Antibody variants against a KTSC domain-containing protein

The target is a KTSC domain-containing protein from Chloroflexota.

Target sequence: MDDISTHTLAESDSYAIWTTVEDDGETIYHFELGSVTLHFFKEEWDELTGLIQAAANGGGSSKKRR

Starting Fv, with heavy (HC) and light (LC) chains each numbered sequentially: VH: EVQLVESGGGLVQPGRSLRLSCTASGFTFSNAFMSWVRQAPGKGLEWVAEIKNKANNYHTEYAESVKGRFTISRDDSKSIVYLQMNSLRTEDTALYYCTHDRISIFIGLLLQTSHFDVWGKGTTVTVSS VL: DIQMTQSPSSVSASVGDRVTITCRASQSIDKKLNWYQQKPGKAPKLLITAASYVQSGVPSRFSGSGSGTDFTLTISSLQPEDFASYFCQQADSYPATFGGGTKVEME

The two are predicted to dock like this:
């Protein structure tokens, strides 16, 4: 008998990131932050992780705004 | 392992008081929202009270049937949530569950909802003459 | 308060049957509906949140649907361990309220 399976992407003592796949094949990313869990579809997840990676890389150069 | 263990139930006469305790382990209790939910014998489930975390100023909510008589509180240093039950009535007779309440936010759907995630085994309160 | 009307109150079924349980809210609750399973002498266990999002560890034969006021829990092929009571619960507004329950029992 198949249970809804999860795939852990990362975890710490307090927080976890894991995925599930819905019946239609869509992946949902779950970011567990204590009593609050954020659920992202792939598009929103990719945008978030891209922003986080850019921020973590320290914003290496200034860019003039127009 | 997340665990919730309730205690403090018993047999009491109408008009008396009782304090329930719920000891939590296996999660960061200080961030949690906690509730009491009760179930009368052979009956359905009734939410009783909720207490939020420190970031939310420990805000509380109560079912109308218990407002003014019951007080939910918590001690984050001991990971315990309490339910002080005053002026007990026969209709308060039930199995009382402690729950860890969780919030789910679906970013792409702009949907925020909640649920009672983890439940203890319950503690029985019987209010009878 | 939002009343949750759950039907049927009981159903007799055999292993392998499709079982459908419905829950109606007295006003729109969007998708803010949860489903719980409760076996005798045990605490409720969360099955589904947000109407259709099945929890980790829950068998894939359980599914939920609905939005607004009408919601359905479906067990596609009943198994022996599924004989239990099922409750819906709305999470839209205080007080949280539950349906009256549906007892699924062996025929």
């Amino acid at each position: 008998m198949d249970d809804i399976s999860t795939h852990t992407l990362a975890e710490s003592d307090s927080y976890a990131i894991w995925t599930t796949v819905e019946d239609d094949g869509e992946t949902i990313y779950h970011f567990e932050l204590g009593s609050v869990t954020l659920h992202f579809f792939k598009e929103e997840w990719d945008e978030l992780t891209g922003l986080i990676q850019a921020a973590a890389n320290g914003g290496g150069s200034s860019k003039k705004r127009r | 392992e997340v665990q919730l263990v309730e205690s403090g139930g018993g047999l009491v006469q109408p008009g008396r008081s009782l304090r329930l305790s719920c000891t939590a382990s296996g999660f960061t209790f200080s961030n949690a929202f906690m509730s009491w939910v009760r179930q009368a014998p052979g009956k359905g489930l009734e939410w009783v009270a909720e207490i939020k975390n420190k970031a939310n100023n420990y805000h509380t909510e109560y079912a109308e049937s218990v407002k003014g008589r019951f007080t939910i509180s918590r001690d984050d240093s001991k990971s315990i949530v309490y339910l002080q039950m005053n002026s007990l009535r026969t209709e308060d007779t039930a199995l009382y569950y402690c729950t860890h309440d969780r919030i789910s936010i679906f970013i792409g759907l702009l949907l925020q909802t909640s649920h009672f995630d983890v439940w203890g085994k319950g503690t029985t309160v019987t209010v009878s003459s | 308060d939002i009343q949750m009307t759950q039907s049927p109150s009981s159903v007799s079924a055999s292993v392998g049957d499709r079982v459908t349980i419905t829950c109606r809210a007295s006003q729109s609750i969007d998708k803010k509906l949860n489903w719980y399973q409760q076996k005798p002498g045990k605490a409720p266990k969360l099955l589904i949140t947000a109407a259709s999002y099945v929890q980790s560890g829950v068998p894939s034969r359980f599914s939920g649907s609905g939005s607004g006021t009408d919601f359905t829990l479906t067990i596609s092929s009943l198994q022996p361990e599924d004989f239990a009571s099922y409750f819906c619960q709305q999470a839209d507004s205080y007080p949280a309220t539950f349906g009256g329950g549906t007892k699924v029992e062996m025929e």

All structures and effects on binding described here come from a computer model, and none has been measured.

The first variant combines HC Ile103→Pro with HC Leu109→Glu, and its predicted binding is much weaker than that of the start. HC Ile103, in CDR-H3, forms main-chain hydrogen bonds with target Ser35 and Thr37 and rests against target Val36, while HC Leu109 lies on target Phe41. The variant cannot be placed reliably on the target. Proline lacks an amide hydrogen and could plausibly break the backbone pairing, though the two changes are not separated here.

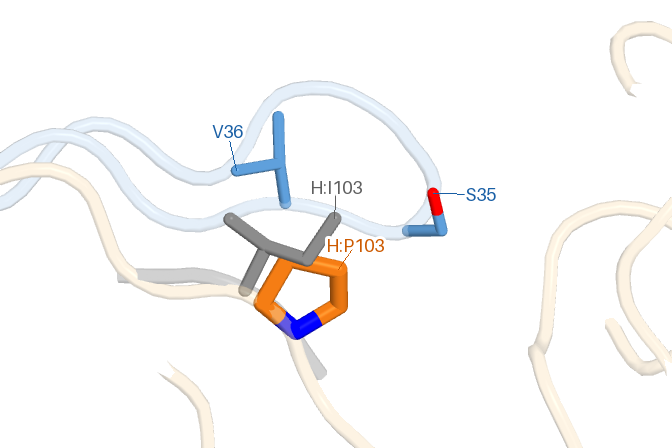
HC Ile103→Pro beside target Ser35 and Val36, with the old side chain in gray, the new one in orange and target residues in blue. Each close-up shows one of several predicted models, with close polar atoms joined by dashes; a bond that most other predictions lack is treated as absent in the text.

LC Tyr53→Arg, in CDR-L2, leaves predicted binding about the same. The tyrosine leans on target Ile28, whereas the arginine forms a salt bridge with target Glu22. A hydrophobic contact seems to be traded for an ionic one of similar worth, and the starting design remains the current lead.

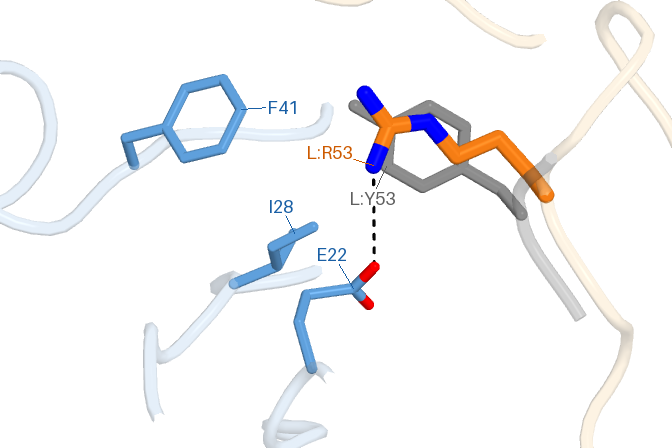
LC Tyr53→Arg with target Glu22, Ile28 and Phe41.

With HC Asn31→Gln and HC Ile103→Trp, the antibody is predicted to bind worse. In the current lead, HC Asn31 of CDR-H1 hydrogen bonds through its backbone to target Ser35, next to where HC Ile103 meets target Val36. Tryptophan may be too bulky there, but with paired changes and no trustworthy model of the complex, that is conjecture.

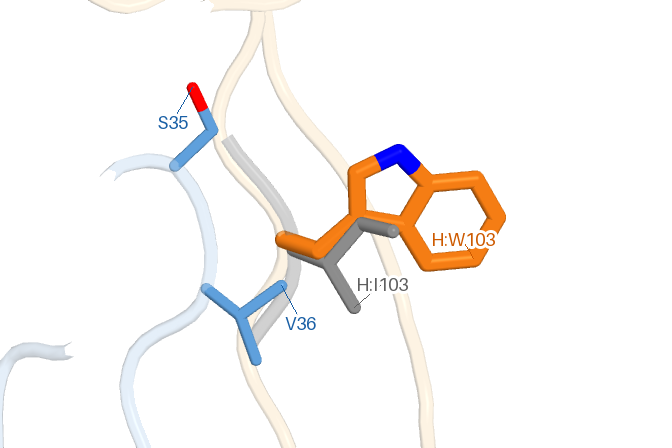
HC Ile103→Trp with target Ser35 and Val36.

HC Ala32→Leu makes no appreciable difference to predicted affinity. Either residue at this CDR-H1 position only grazes target Ser35, so the larger side chain finds nothing new to grip. The hydrogen bond from HC His100 to target Ser35 disappears at no evident net cost, and the change is not kept.

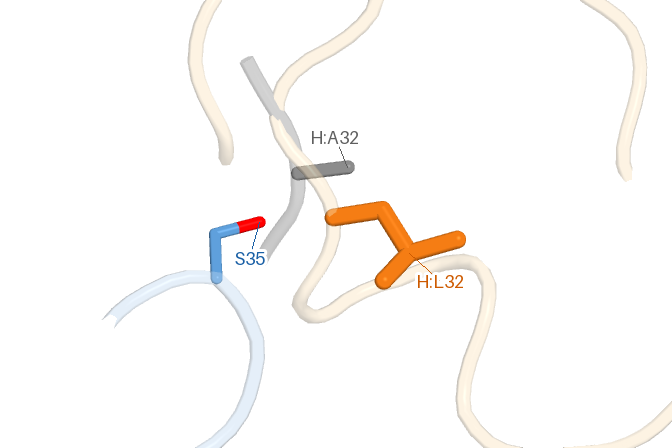
HC Ala32→Leu near target Ser35.

Pairing HC Arg102→Glu with HC Ile105→Phe is expected to reduce affinity. The CDR-H3 arginine makes a salt bridge with target Glu32 and hydrogen bonds to target Thr37 and the backbone of target Gly34, while the isoleucine nestles against target Val36 and Leu38. The new binding geometry is uncertain. Repulsion between the two glutamates and a poorly fitting ring are both reasonable suspects.

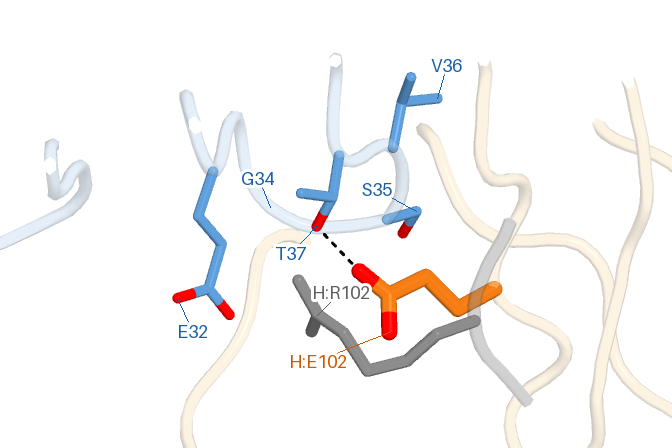
HC Arg102→Glu with target Glu32 and Gly34 through Thr37.

Predicted binding is also weaker for HC Ser104→Tyr together with LC Tyr53→Ile. These changes replace a small residue that hydrogen bonds to target His39 and a ring that covers target Ile28. No dependable arrangement emerges for the variant, so it is unclear which matters more.

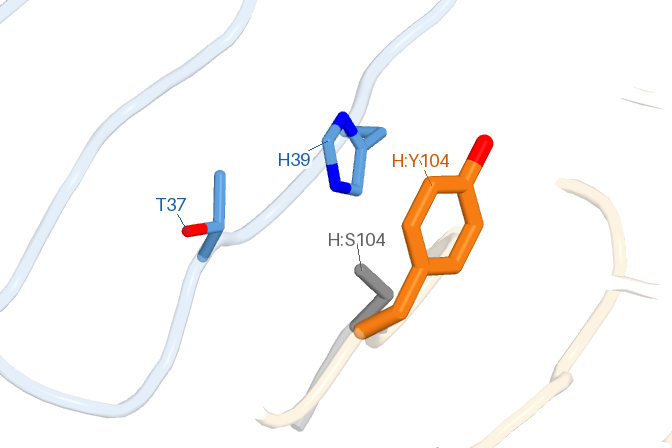
HC Ser104→Tyr with target Thr37 and His39.

The variant carrying HC Arg102→His and HC Ser104→Asp is predicted to bind better. The histidine gives up the salt bridge to target Glu32, but settles against target Ser35 and Val36 and hydrogen bonds to both the backbone and side chain of target Thr37. The aspartate keeps the hydrogen bond to target His39, and HC His100 gains close contact with target Ser35. A compact ring may fit this strand more snugly, and a carboxylate may be a better partner for the target's imidazole. Neither can be credited alone, and both pass into the current lead.

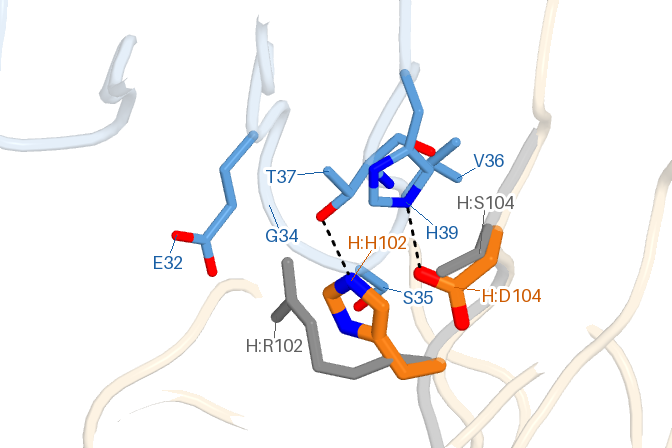
HC Arg102→His and HC Ser104→Asp with target Glu32, Ser35, Val36, Thr37 and His39.

On that background, HC His102→Arg plus HC Gly108→Asp makes predicted binding far weaker. The histidine that fits against target Ser35 to Thr37 is gone, and a carboxylate replaces a glycine that skims target His39, Phe41 and Glu44. Repulsion from that glutamate could contribute, although the modelled complex is too uncertain to show it.

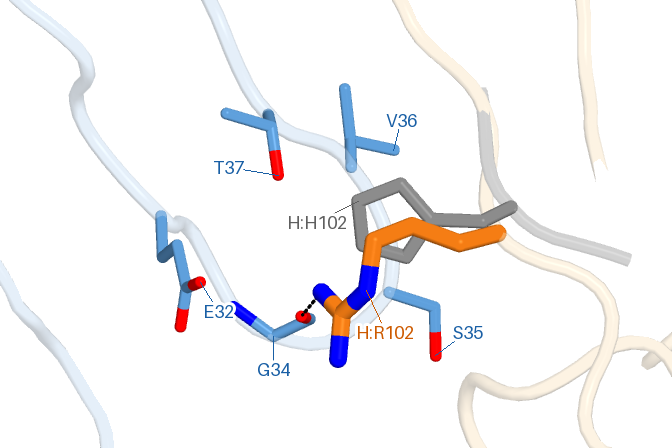
HC His102→Arg with target Glu32 and Gly34 through Thr37.

HC Ser114→Gln, farther along CDR-H3, is expected to enhance affinity, and it joins the current lead. Neither residue makes lasting contact with the target, and the differences appear in the light chain. The backbone of LC Val58 gains a hydrogen bond to target Ser5, LC Ser60 shifts its main-chain pairing from target Asp2 to Asp3, and LC Arg61 forms a salt bridge with that same Asp3. Meanwhile, LC Tyr53 loses its packing against target Glu22, as does LC Val54 against target Ile4. The effect is presumably indirect, and the contacts do not reveal how it arises.

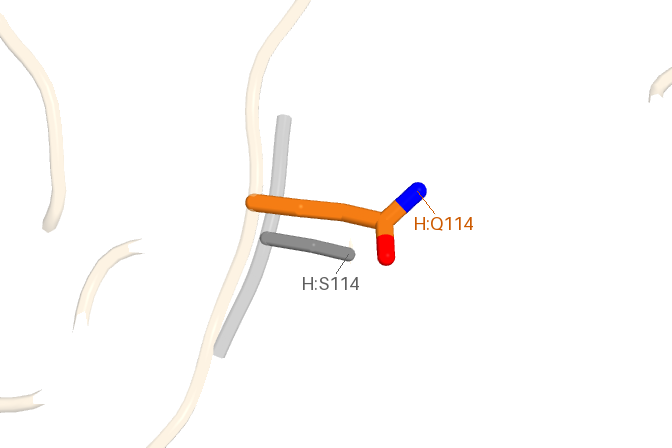
HC Ser114→Gln, with no target residue near enough to be drawn.

Combining HC Gly108→Arg with HC Leu109→Glu gives stronger predicted binding. Where glycine hardly reaches the target, arginine lies along target Phe41 and Glu44 and forms salt bridges with Glu43 and Glu44 in the target's helix. HC Glu109 only brushes the target Phe41 ring on which the leucine rests. Charge complementarity is the likeliest explanation, though the arginine is not tested alone. Both changes enter the current lead, and the tolerance of glutamate here adds to the suspicion about proline in the first variant.

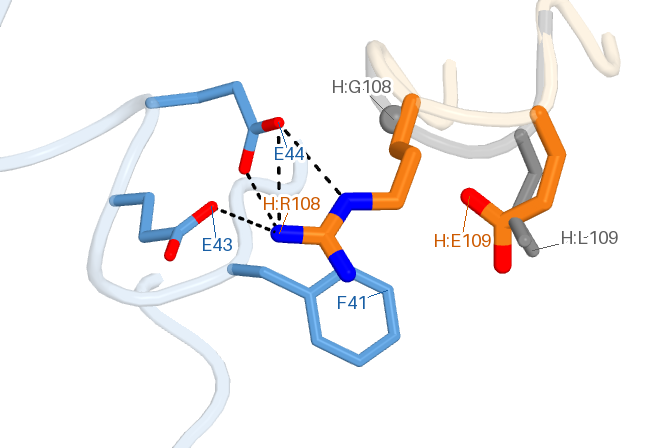
HC Gly108→Arg and HC Leu109→Glu with target Phe41, Glu43 and Glu44.

After HC Asp101→Asn, predicted binding is essentially unchanged. Both residues sit at the fringe of target Ser35, so the charge seems to matter little. The current lead keeps its aspartate.

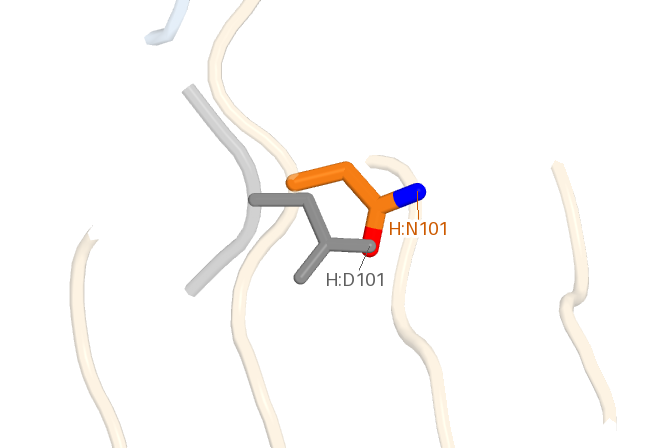
HC Asp101→Asn, with no target residue close enough to show.

The HC His102→Leu variant is predicted to bind much worse. In the current lead, the histidine touches target Glu32, Ser35 and Val36 and hydrogen bonds to target Thr37. Leucine retains only the contact with target Ser35, and HC His100 loses its hold on that serine. New contacts from HC Asn31, LC Val54 and LC Val58 evidently do not compensate, which suggests that this position needs polar atoms as well as bulk.

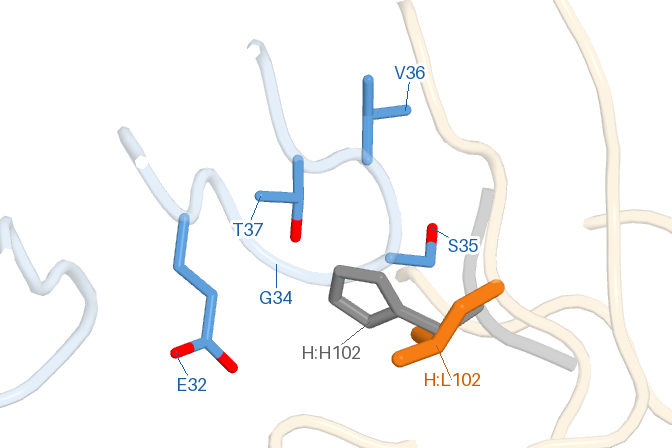
HC His102→Leu with target Glu32 and Gly34 through Thr37.

HC Ile105→Phe, now on its own, is expected to reduce affinity sharply. The main-chain hydrogen bonds to target Thr37 and His39 survive, as does contact with target Leu38, but packing against target Val36 is lost. HC Ile107 and LC Val54 pick up contacts with target Glu44 and Ile4, respectively. Branched isoleucine probably fits across the target's valine and leucine in a way that a flat ring cannot.

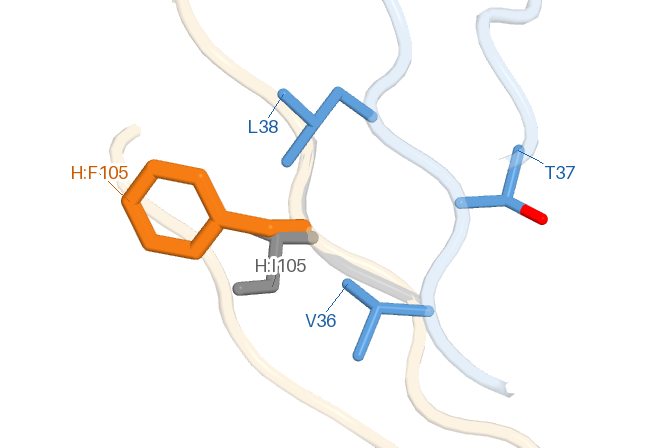
HC Ile105→Phe with target Val36, Thr37 and Leu38.

For HC Ile103→Tyr, predicted binding is weaker. Tyrosine preserves the backbone pairing with target Ser35 and Thr37 and the contact with target Val36, so its own interactions do not explain the result. Among several gains and losses elsewhere, HC His102 moves a hydrogen bond from the backbone of target Thr37 to that of target Ser35, and LC Tyr53 leaves target Ile28. The larger ring may be nudging its neighbors out of position.

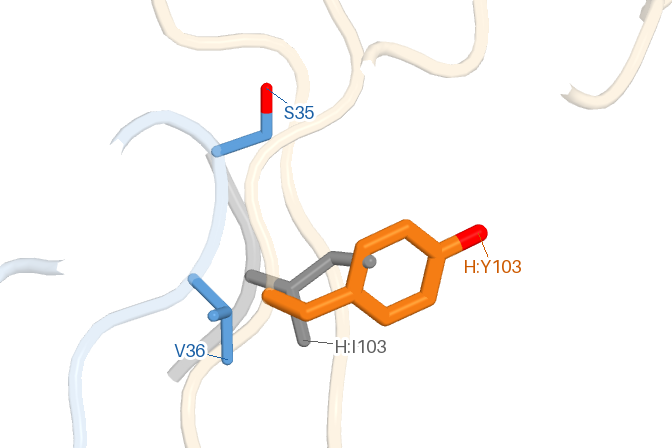
HC Ile103→Tyr with target Ser35 and Val36.

Together, HC Phe106→Ser and HC Arg108→His greatly weaken predicted binding. Serine scarcely reaches target His39, against which the phenylalanine sits, and LC Tyr53 shifts from target Ile28 to that histidine. HC His108 still contacts target Phe41 and hydrogen bonds to target Glu44, but the salt bridges are gone, as expected of a mostly neutral side chain. Lost aromatic packing, lost charge or both could be responsible.

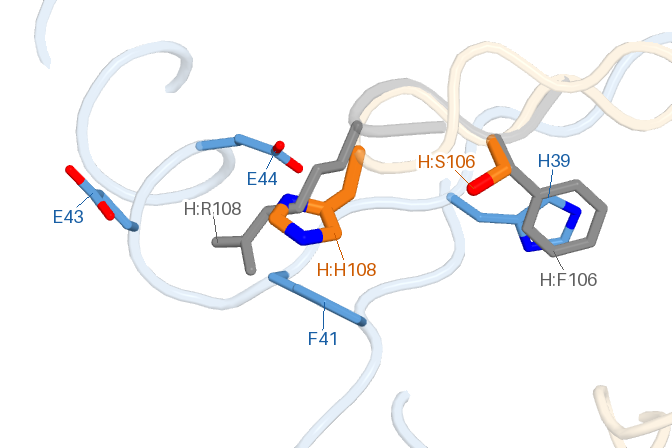
HC Phe106→Ser and HC Arg108→His with target His39, Phe41, Glu43 and Glu44.

The best design of the series carries HC Arg102→His, Ser104→Asp, Gly108→Arg, Leu109→Glu and Ser114→Gln, with the LC unchanged. It is predicted to bind far better than the start, and its interface is modelled with confidence.

Final sequences: VH: EVQLVESGGGLVQPGRSLRLSCTASGFTFSNAFMSWVRQAPGKGLEWVAEIKNKANNYHTEYAESVKGRFTISRDDSKSIVYLQMNSLRTEDTALYYCTHDHIDIFIRELLQTQHFDVWGKGTTVTVSS VL: DIQMTQSPSSVSASVGDRVTITCRASQSIDKKLNWYQQKPGKAPKLLITAASYVQSGVPSRFSGSGSGTDFTLTISSLQPEDFASYFCQQADSYPATFGGGTKVEME

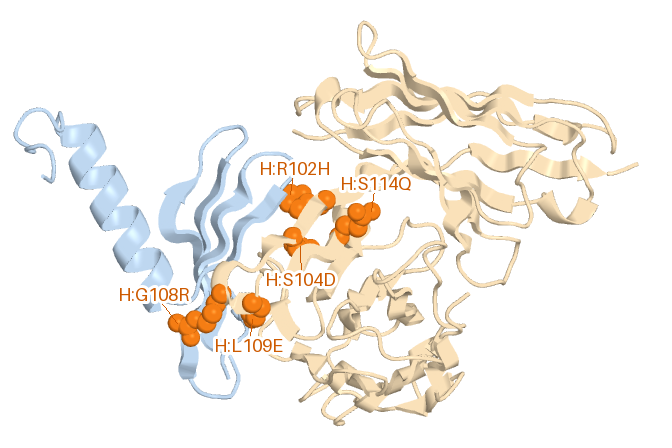
The whole final complex, with the target in pale blue, the antibody in pale orange and the side chains that differ from the start as orange spheres.

Against this target, the predictions favor a CDR-H3 that behaves as an added strand, with the backbones of HC Ile103, Ile105 and Ile107 paired to the stretch from target Ser35 to His39. Their branched aliphatic side chains cover target Val36, Leu38 and Phe40. Around them, the preferred combination has a compact, hydrogen-bonding histidine at HC 102 for target Thr37, a small acceptor at HC 104 and an aromatic ring at HC 106 for target His39, and a long cation at HC 108 for target Glu43 and Glu44. The preferences at HC 104, 106 and 108 rest on paired changes. HC His100 holds target Ser35, and glutamine is favored at HC 114 despite having no steady contact. The light chain adds a second patch, with LC Tyr53 against target Glu22, Ile28 and His30, and the backbones of LC Gly57, Val58 and Ser60 along the target's N-terminal loop.

The predictions argue against aromatic residues at HC 103 or 105 and against leucine at HC 102. With less certainty, because the changes come in pairs, they also discourage proline at HC 103, acidic residues at HC 102 or 108, a bulky ring at HC 104, and giving up the ring at HC 106 or the positive charge at HC 108.